Researcher: The target is the bacterial ribonuclease VapC: MILLDTNVLSALMRREADPVVVAWLDAQPPESIWTTAITVFEIRFGLEILAKGRKRKALEEAFASALAEDFDGRILAFDQAAADAAATIAARQREAGRTVEIRDVQIAGIAVARKATVTTRNTRHFAGTGITLIDPWAG

The starting binder is a nanobody, numbered sequentially along its chain: EVKLVESGGGLVQPGGSLRLSCAASGSISRLLVIGWYRQTPGKQRDLVADIVLETYEEYGDSVKGRFTISRDNTKNTVYLQMNSLKPEDTAVYYCYGLDLFGNEYWGQGTQVTVSS

Backbone model:
């Protein structure tokens, strides 16, 4: 089970998808590719704060298409098990003097609860969480 | 918090080229929008180029075909390649960011002067 975060998912939204990300995804079992409700929230919020117009509508359509074509409804919720794991991660990050970014901690909590790998370009945002990270561009 | 610092401005002759850089203290992949605006004295800031959600590039009409925006996430830097420069491109160029929490960030600006 591999979770794609915002920057990996957004690379699939390009008219010509990023060839590095596409090649990496093609090497993975299709059913292993998931995203999270946290990532869905991030992208939907970003689209909602963009000015209405053709740019926003094009991106909305690209996002809906990526979800349908690449994930087929494989979107993990932030459930109680994820919340328990996220709380532990958040407390440890605070104790270590790190700035706690709530969305990253929630994604990490989902990953711990589901024993999933997180795919991100921002591996340092998850440093010290103990989750398995992959950067598709670091190949 | 993201801090944006521009560099690469200067004096160039018409028809010349310049490359602006914007170094970010935070990850630029966390930005909904990253790009460039420019301002001449007494006028509002105008969009030059931006990248939205790492996927959608947008250019102002007067710079299409001459300017190219790009990013290097490993260096946390966005670039503006400016070719075929004209006197009307003379302005202060600002790096701009909008994050996924709705916060806006502006650099301090770098002067570009196109003069014969």
């Amino acid at each position: 089970m591999i979770l794609l975060d915002t920057n990996v998912l957004s690379a699939l939204m390009r008219r010509e998808a990023d060839p590095v990300v596409v090649a990496w995804l093609d090497a993975q079992p299709p059913e292993s590719i998931w995203t999270t409700a946290i990532t869905v929230f991030e992208i939907r919020f970003g689209l909602e704060i963009l000015a209405k117009g053709r740019k926003r509508k094009a991106l909305e359509e690209a996002f809906a298409s990526a979800l349908a074509e690449d994930f087929d409804g494989r979107i993990l919720a932030f459930d109680q098990a994820a919340a328990d794991a996220a709380a532990t991660i958040a407390a440890r990050q605070r104790e270590a003097g790190r700035t706690v970014e709530i969305r990253d901690v929630q994604i990490a909590g989902i990953a711990v609860a589901r024993k999933a790998t997180v795919t991100t370009r921002n591996t340092r945002h998850f440093a010290g969480t103990g989750i398995t990270l992959i950067d598709p561009w670091a190949g | 918090e993201v801090k944006l610092v521009e560099s690469g401005g200067g004096l160039v002759q018409p028809g010349g080229s310049l490359r602006l850089s914007c170094a970010a203290s935070g990850s630029i992949s966390r930005l909904l929008v990253i790009g460039w605006y420019r301002q001449t004295p007494g006028k509002q800031r105008d969009l030059v180029a931006d990248i939205v959600l790492e996927t959608y590039e947008e250019y102002g009409d007067s710079v299409k075909g001459r300017f190219t925006i790009s990013r290097d996430n490993t260096k946390n830097t966005v670039y503006l390649q400016m070719n075929s420069l004209k006197p009307e491109d003379t302005a202060v160029y600002y790096c701009y960011g909008l994050d996924l929490f709705g916060n806006e960030y502006w650099g301090q600006g770098t002067q570009v002067t196109v003069s014969s």

How does it sit?

Modeller: All three CDR loops take part. In CDR1, Arg30 forms salt bridges with the target's Glu42, Glu101 and Asp104, while Leu32 lies against the target's Gly46, Ile49 and Leu50. CDR2 covers the target's Met13, Arg14, Lys55 and Leu59, and CDR3 reaches its Arg103. These structures, and every change in binding we discuss, are predictions rather than measurements.

Researcher: Taking that as the working design, what does p.Asp99Ser in CDR3 do?

Modeller: The calculation disfavors it. The binder's Asp99 only grazes the target's Ile49, yet the serine variant has no reliable pose. So slight a contact doesn't explain the result.

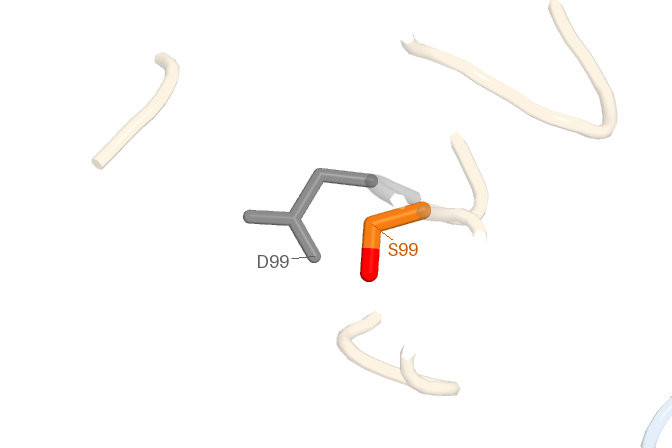
The p.Asp99Ser site, with the old side chain gray and the new one orange; target residues, blue in these close-ups, are too distant to appear here. Here and below, any dashes link polar atoms that lie close in one sampled model; the discussion ignores those that don't recur across predictions.

Researcher: What about p.Val33Ile in CDR1, with p.Leu53Tyr and p.Glu54Asp in CDR2?

Modeller: That set is disfavored too, and cannot be placed confidently. In the working design, Val33 brushes the target's Leu50, Glu54 makes a backbone hydrogen bond to its Arg14, and Leu53 sits loosely among its Ser10, Met13, Ile43, Leu47 and Leu59. Tyrosine might crowd that spot, but the three effects are inseparable.

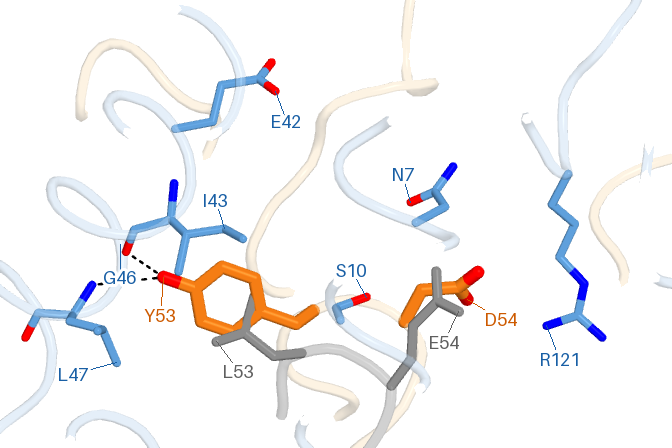
Mutations p.Leu53Tyr and p.Glu54Asp near the target's Ser10, Ile43, Leu47 and Arg121.

Researcher: And p.Gly26Ser in CDR1 with p.Tyr56Arg in CDR2?

Modeller: Strongly disfavored, with no dependable pose. The binder's Gly26 has no lasting target contact, whereas its Tyr56 rests against the target's Lys55 and Leu59. Replacing that ring with a positive charge beside a lysine is the likelier problem.

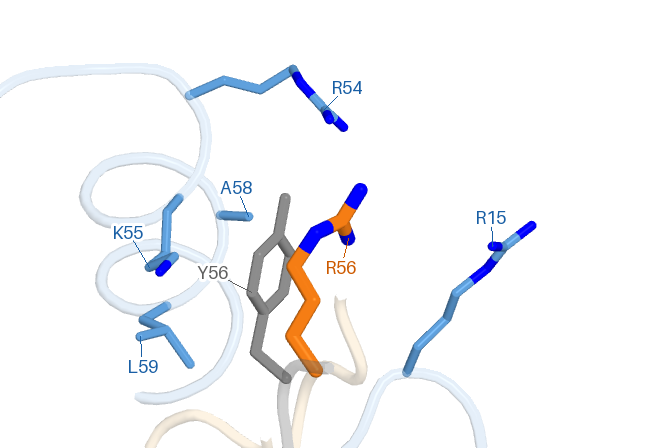
Mutation p.Tyr56Arg near the target's Arg15, Arg54, Lys55 and Leu59.

Researcher: Suppose we combine p.Thr55Val and p.Asp99Trp?

Modeller: The calculation goes against the pair and leaves its placement uncertain. The binder loses a hydroxyl at Thr55, which touches the target's Met13 and Arg14, and gains a bulky ring where Asp99 skims the target's Ile49. Either could be responsible.

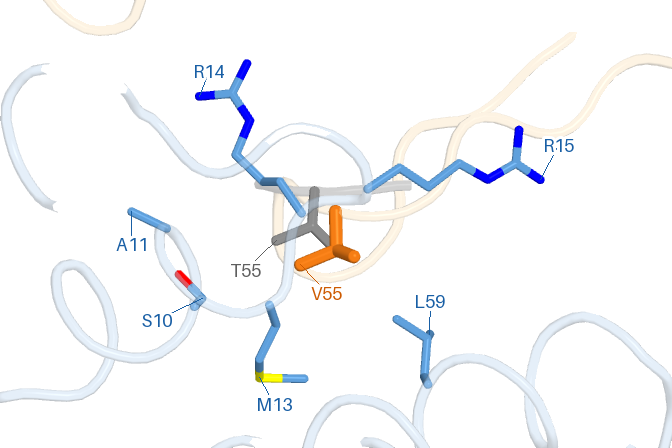
Mutation p.Thr55Val beside the target's Ser10, Met13 and Arg14.

Researcher: How does p.Leu100Ser in CDR3 fare?

Modeller: It is strongly favored and becomes the working design. Leu100 offers a backbone hydrogen bond to the target's Arg103; serine instead nestles against the target's Glu42 and hydrogen-bonds to it. The pose shifts, so the binder's Ser27 bonds to the target's His125 and its Leu32 meets Glu42. Meanwhile Leu32 leaves the target's Ile49, and the binder's Val52 leaves Lys55 and Leu59. The benefit may come from this reseating as well as the serine's own contact.

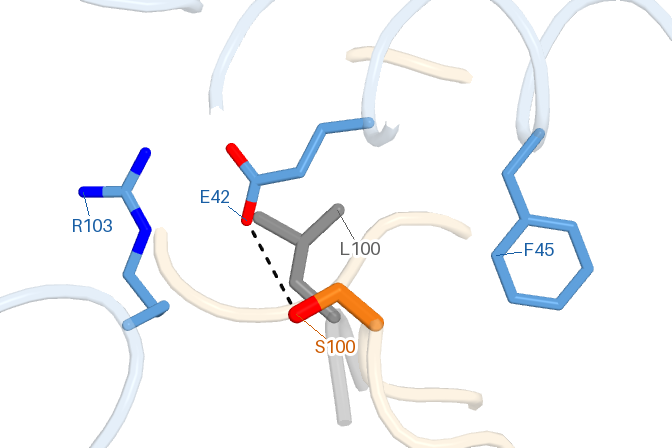
Mutation p.Leu100Ser with the target's Glu42, Phe45 and Arg103, the old binder overlaid on the new pose.

Researcher: From there, what happens with p.Arg30Gln and p.Glu58Ile?

Modeller: They are heavily disfavored, and no trustworthy pose emerges. In the working design, Arg30 lies against the target's Glu101 and His125 and pairs with its Asp104, a salt bridge neutral glutamine cannot make. Glu58, in CDR2, touches the target's Leu50 and hydrogen-bonds to its Ala51 backbone, which an isoleucine side chain cannot do. Both losses could matter.

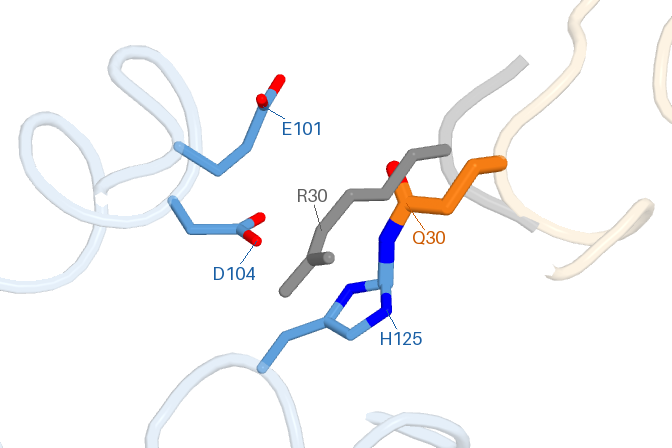
Mutation p.Arg30Gln facing the target's Glu101, Asp104 and His125.

Researcher: What of p.Val52Ile in CDR2 with p.Ser100Gly?

Modeller: The calculation strongly disfavors them. Ile52 keeps valine's contacts with the target's Gly46 and Leu50, but Gly100 loses the target's Glu42 and only skims Phe41 and Phe45. The binder's Arg30 also ends up near the target's like-charged Arg103. I suspect the glycine, though it isn't isolated.

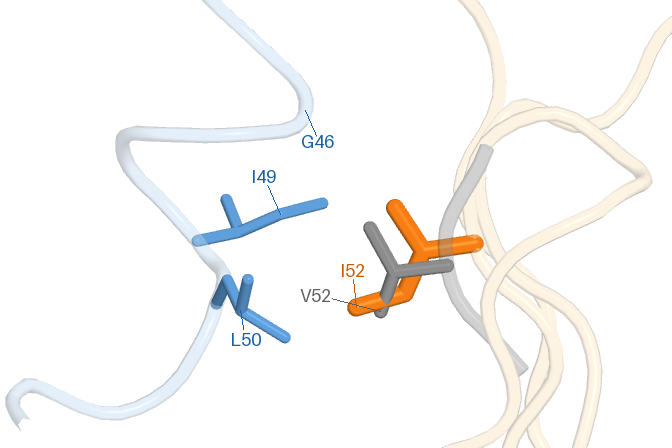
Mutation p.Val52Ile against the target's Gly46, Ile49 and Leu50.

Researcher: Take one mutation in each CDR: p.Ser29Asn, p.Tyr56His and p.Phe101Asp.

Modeller: Together they are disfavored. Asn29 preserves the hydrogen bond to the target's Asn122. His56 keeps the target's Leu59 but loses its Leu50. Asp101 trades phenylalanine's packing against the target's Ile102 and Arg103 for a salt bridge to that arginine. The new charge pair may not repay the lost hydrophobic contact.

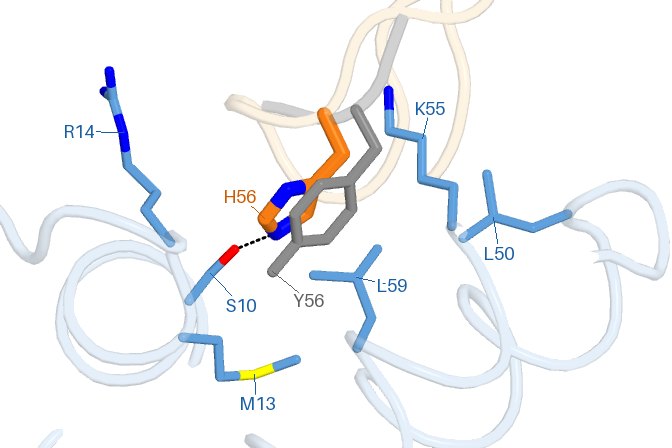
Mutation p.Tyr56His among the target's Met13, Leu50, Lys55 and Leu59.

Researcher: And p.Leu32Val alone?

Modeller: The calculation disfavors the shorter side chain. Leucine spans the target's Glu42 and Phe45, while valine reaches only Phe45. That lost reach appears to outweigh new contacts from the binder's Leu98 to Phe45 and its framework Asn73 to the target's Arg124.

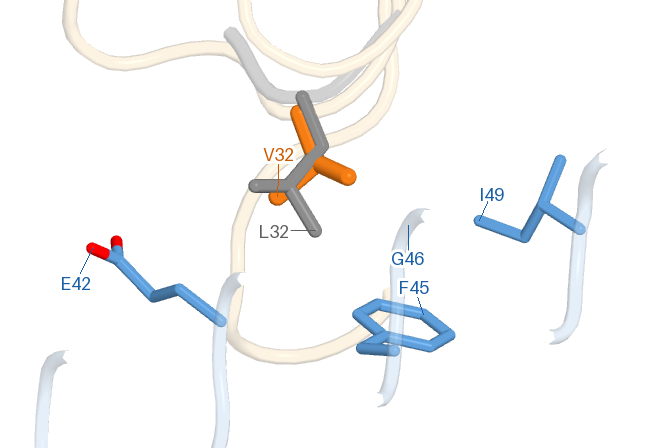
Mutation p.Leu32Val beside the target's Glu42 and Phe45.

Researcher: What do two glutamates do, p.Thr55Glu and p.Ser100Glu?

Modeller: This variant is disfavored. Where Thr55 simply touches the target's Arg14, Glu55 forms salt bridges with Arg14 and Arg121 and gains neighboring contacts. Glu100 abandons the target's Glu42 for its Arg103. The pose shifts, and the binder's Ser27, Ser29 and Arg30 lose their bonds to the target's His125, Asn122 and Asp104, respectively. New salt bridges may be poor compensation for loosening CDR1.

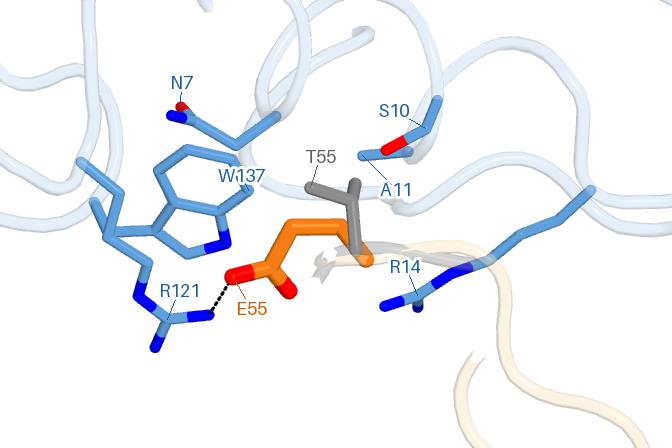
Mutation p.Thr55Glu near the target's Ser10, Arg14, Arg121 and Trp137, the old binder overlaid on the new pose.

Researcher: How about p.Ser100Phe?

Modeller: The calculation is essentially indifferent, so serine stays. Phenylalanine lies against the target's Glu42 and Arg103, perhaps offsetting the hydrogen bonds lost from the binder's Ser100, Ser27 and Ser29. Position 100 therefore needn't be small or polar. What serine and phenylalanine share, and the other residues tried there lack, is contact with Glu42.

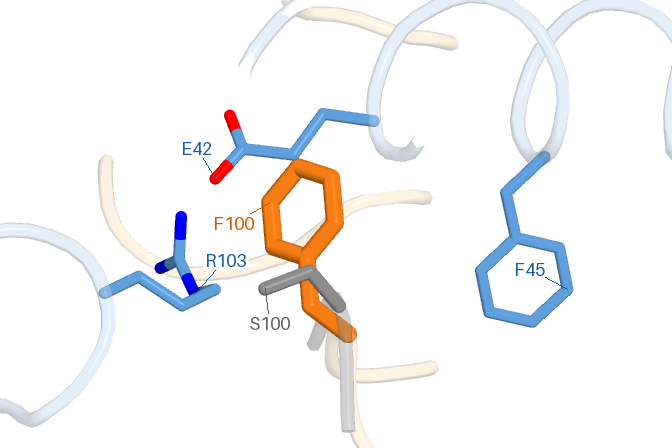
Mutation p.Ser100Phe with the target's Glu42, Phe45 and Arg103.

Researcher: And p.Leu53Thr with p.Thr55Trp?

Modeller: Those are disfavored by a wide margin, with no credible pose. The binder's Leu53 now sits against the target's Ile43 and Gly46, and its Thr55 against Arg14. Threonine may underfill the first site, or tryptophan overfill the second.

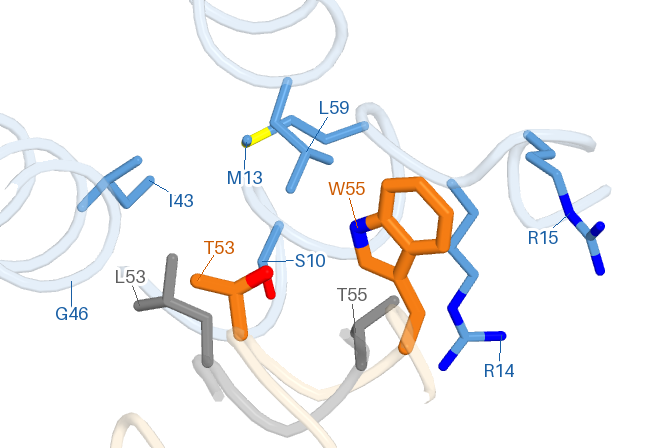
Mutations p.Thr55Trp and p.Leu53Thr near the target's Met13, Arg14, Ile43 and Gly46.

Researcher: What comes of p.Leu32Ile, p.Val33Ala and p.Tyr56Phe?

Modeller: The calculation favors them, and all three enter the working design. Ile32 retains the target's Glu42 and Phe45. Ala33 draws back from the target's Ile49, which the binder's Val52 now meets, and the binder's Leu98 gains Phe45. Phe56, lacking tyrosine's hydroxyl, exchanges the target's Leu50 for Met13 while keeping Leu59. Better hydrophobic fit is plausible, but no single mutation can claim it.

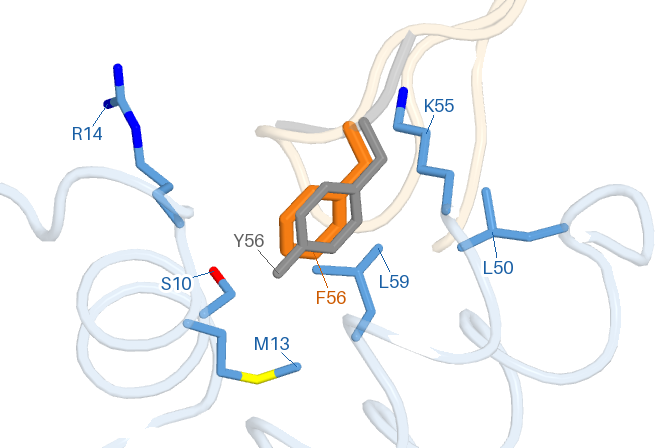
Mutation p.Tyr56Phe among the target's Met13, Leu50 and Leu59.

Researcher: Consider p.Arg30Leu, p.Leu53Met and p.Glu58Phe.

Modeller: That combination is sharply disfavored. Leu30 still touches the target's Glu101 and His125 but cannot pair with its Asp104. Met53 keeps leucine's contacts and adds the target's Leu47. Phe58 gains the target's Lys55 but loses the bond to its Ala51 backbone. The extra packing seems unable to replace those polar links.

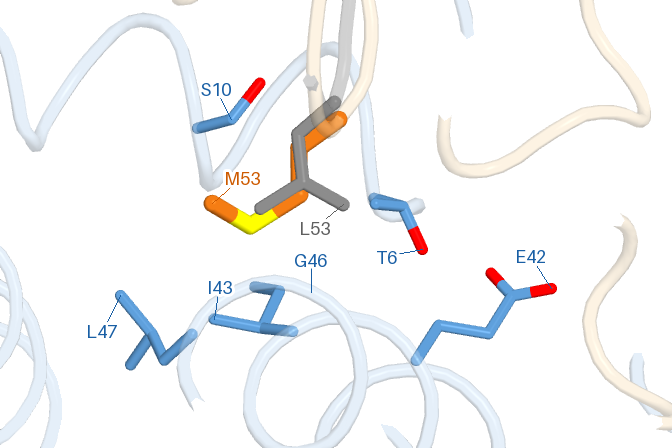
Mutation p.Leu53Met near the target's Ser10, Ile43, Gly46 and Leu47.

Researcher: What about p.Ile32Leu with p.Glu58Gln?

Modeller: They come out about even, and neither is carried forward. Leu32 holds the target's Glu42 and Phe45 and adds Gly46, though the binder's Ser27 no longer leans on the target's His125. Gln58 reproduces glutamate's contacts with the target's Leu50 and Ala51.

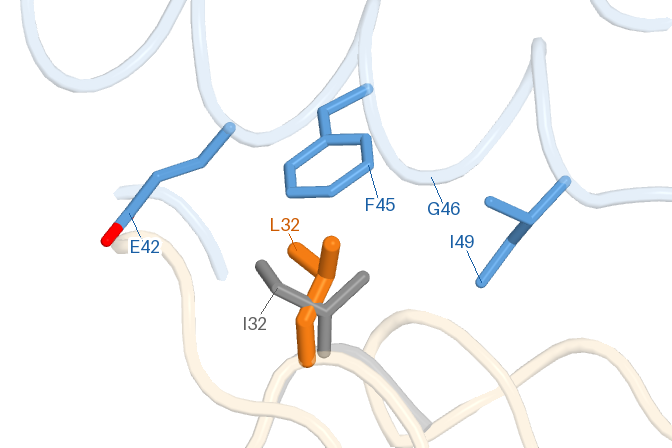
Mutation p.Ile32Leu beside the target's Glu42, Phe45 and Gly46.

Researcher: And p.Ser29His, p.Arg30Lys and p.Glu58Tyr?

Modeller: The calculation strongly disfavors the trio and cannot settle on a pose. The mutations disturb the binder's links to the target's Asn122, Asp104 and Ala51, respectively. Lysine keeps the charge but lacks arginine's flat, multiply bonding tip. That may matter, although each Arg30 replacement has come with a bulky or hydrophobic residue at 58, so the blame is uncertain.

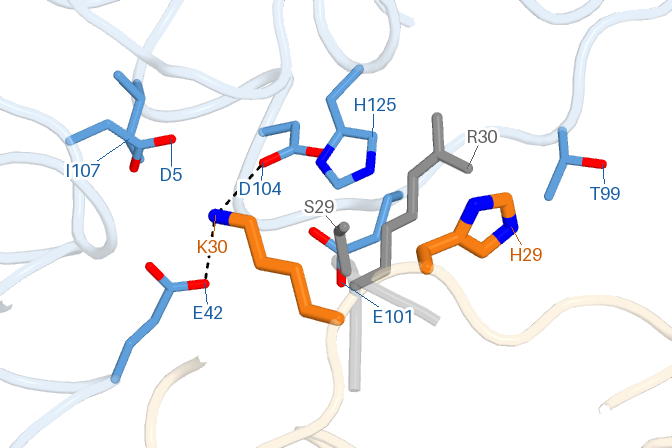
Mutations p.Arg30Lys and p.Ser29His near the target's Glu101, Asp104 and His125.

Researcher: What does p.Glu58Gln do by itself?

Modeller: It is neither favored nor disfavored, so the working design stands. Glutamine touches the target's Leu50 and bonds to its Ala51 backbone just as glutamate does, suggesting the charge is dispensable. It also implies that leucine and isoleucine are roughly interchangeable at binder position 32.

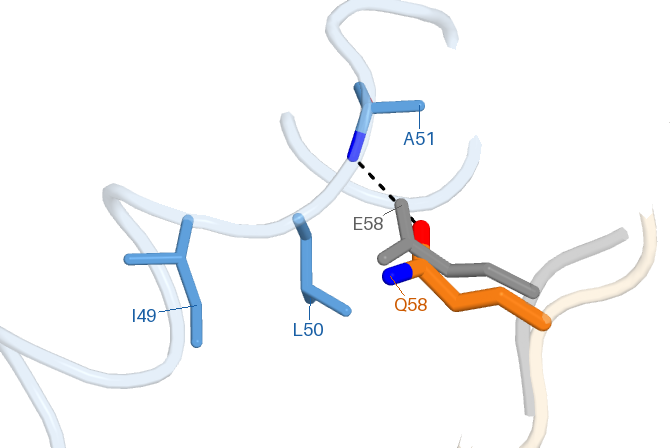
Mutation p.Glu58Gln with the target's Ile49, Leu50 and Ala51.

Researcher: And p.Thr55Glu together with p.Glu58Gln?

Modeller: This pair is favored by the calculation, and both are kept. Glu55 turns threonine's simple contact with the target's Arg14 into a salt bridge and also lies against its Ser10 and Ala11. Gln58's contacts are unchanged, and the binder's Arg30 fits more closely against the target's Asp104. Since p.Glu58Gln alone is neutral, Glu55 probably supplies the gain. That casts suspicion on Glu100 in the earlier two-glutamate variant, although the background differs.

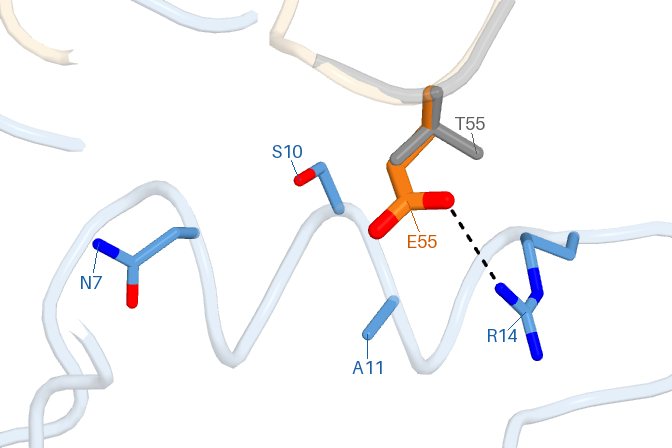
Mutation p.Thr55Glu beside the target's Ser10, Ala11 and Arg14.

Researcher: Which design is best overall?

Modeller: That one, carrying p.Leu32Ile, p.Val33Ala, p.Thr55Glu, p.Tyr56Phe, p.Glu58Gln and p.Leu100Ser. The calculation strongly favors it over the start and is confident in its interface.

Its sequence is: EVKLVESGGGLVQPGGSLRLSCAASGSISRLIAIGWYRQTPGKQRDLVADIVLEEFEQYGDSVKGRFTISRDNTKNTVYLQMNSLKPEDTAVYYCYGLDSFGNEYWGQGTQVTVSS

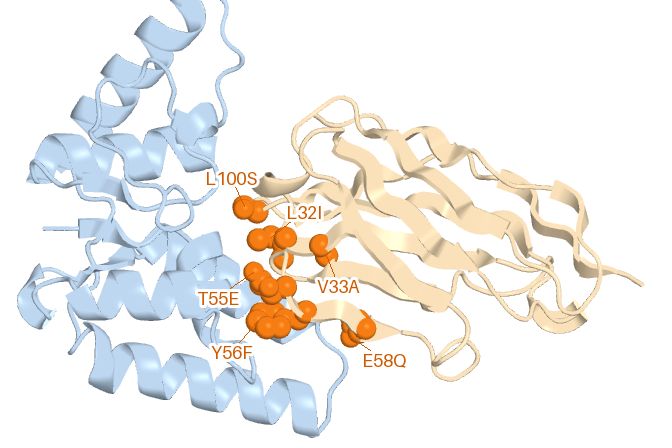
The final complex, with the target pale blue, the binder pale orange and side chains that differ from the start as orange spheres.

Researcher: So what does this target want from a binder?

Modeller: The predictions favor hydrophobic contact along the target's helices, flanked by matched polar groups. In CDR1, that means Arg30 paired with the target's Asp104, serines at 27 and 29 bonding to its His125 and Asn122, and leucine or isoleucine at 32 spanning its Glu42 and Phe45.

In CDR2, they favor Val52 and Leu53 around the target's Gly46, glutamate at 55 for its Arg14, phenylalanine at 56 against its Met13 and Leu59, and glutamine or glutamate at 58 for its Ala51 backbone. In CDR3, position 100 does best when it reaches the target's Glu42, as serine and phenylalanine do, with the binder's Leu98 and Phe101 covering nearby hydrophobic surface.

The clearest things to avoid are valine at binder position 32, serine at 99 and a return to leucine at 100. Combined variants also warn, less conclusively, against replacing Arg30 or Leu53, putting arginine at 56, placing hydrophobic or aromatic residues at 58, and using glycine or glutamate at 100. An added salt bridge is predicted to help when the contacts already in place survive.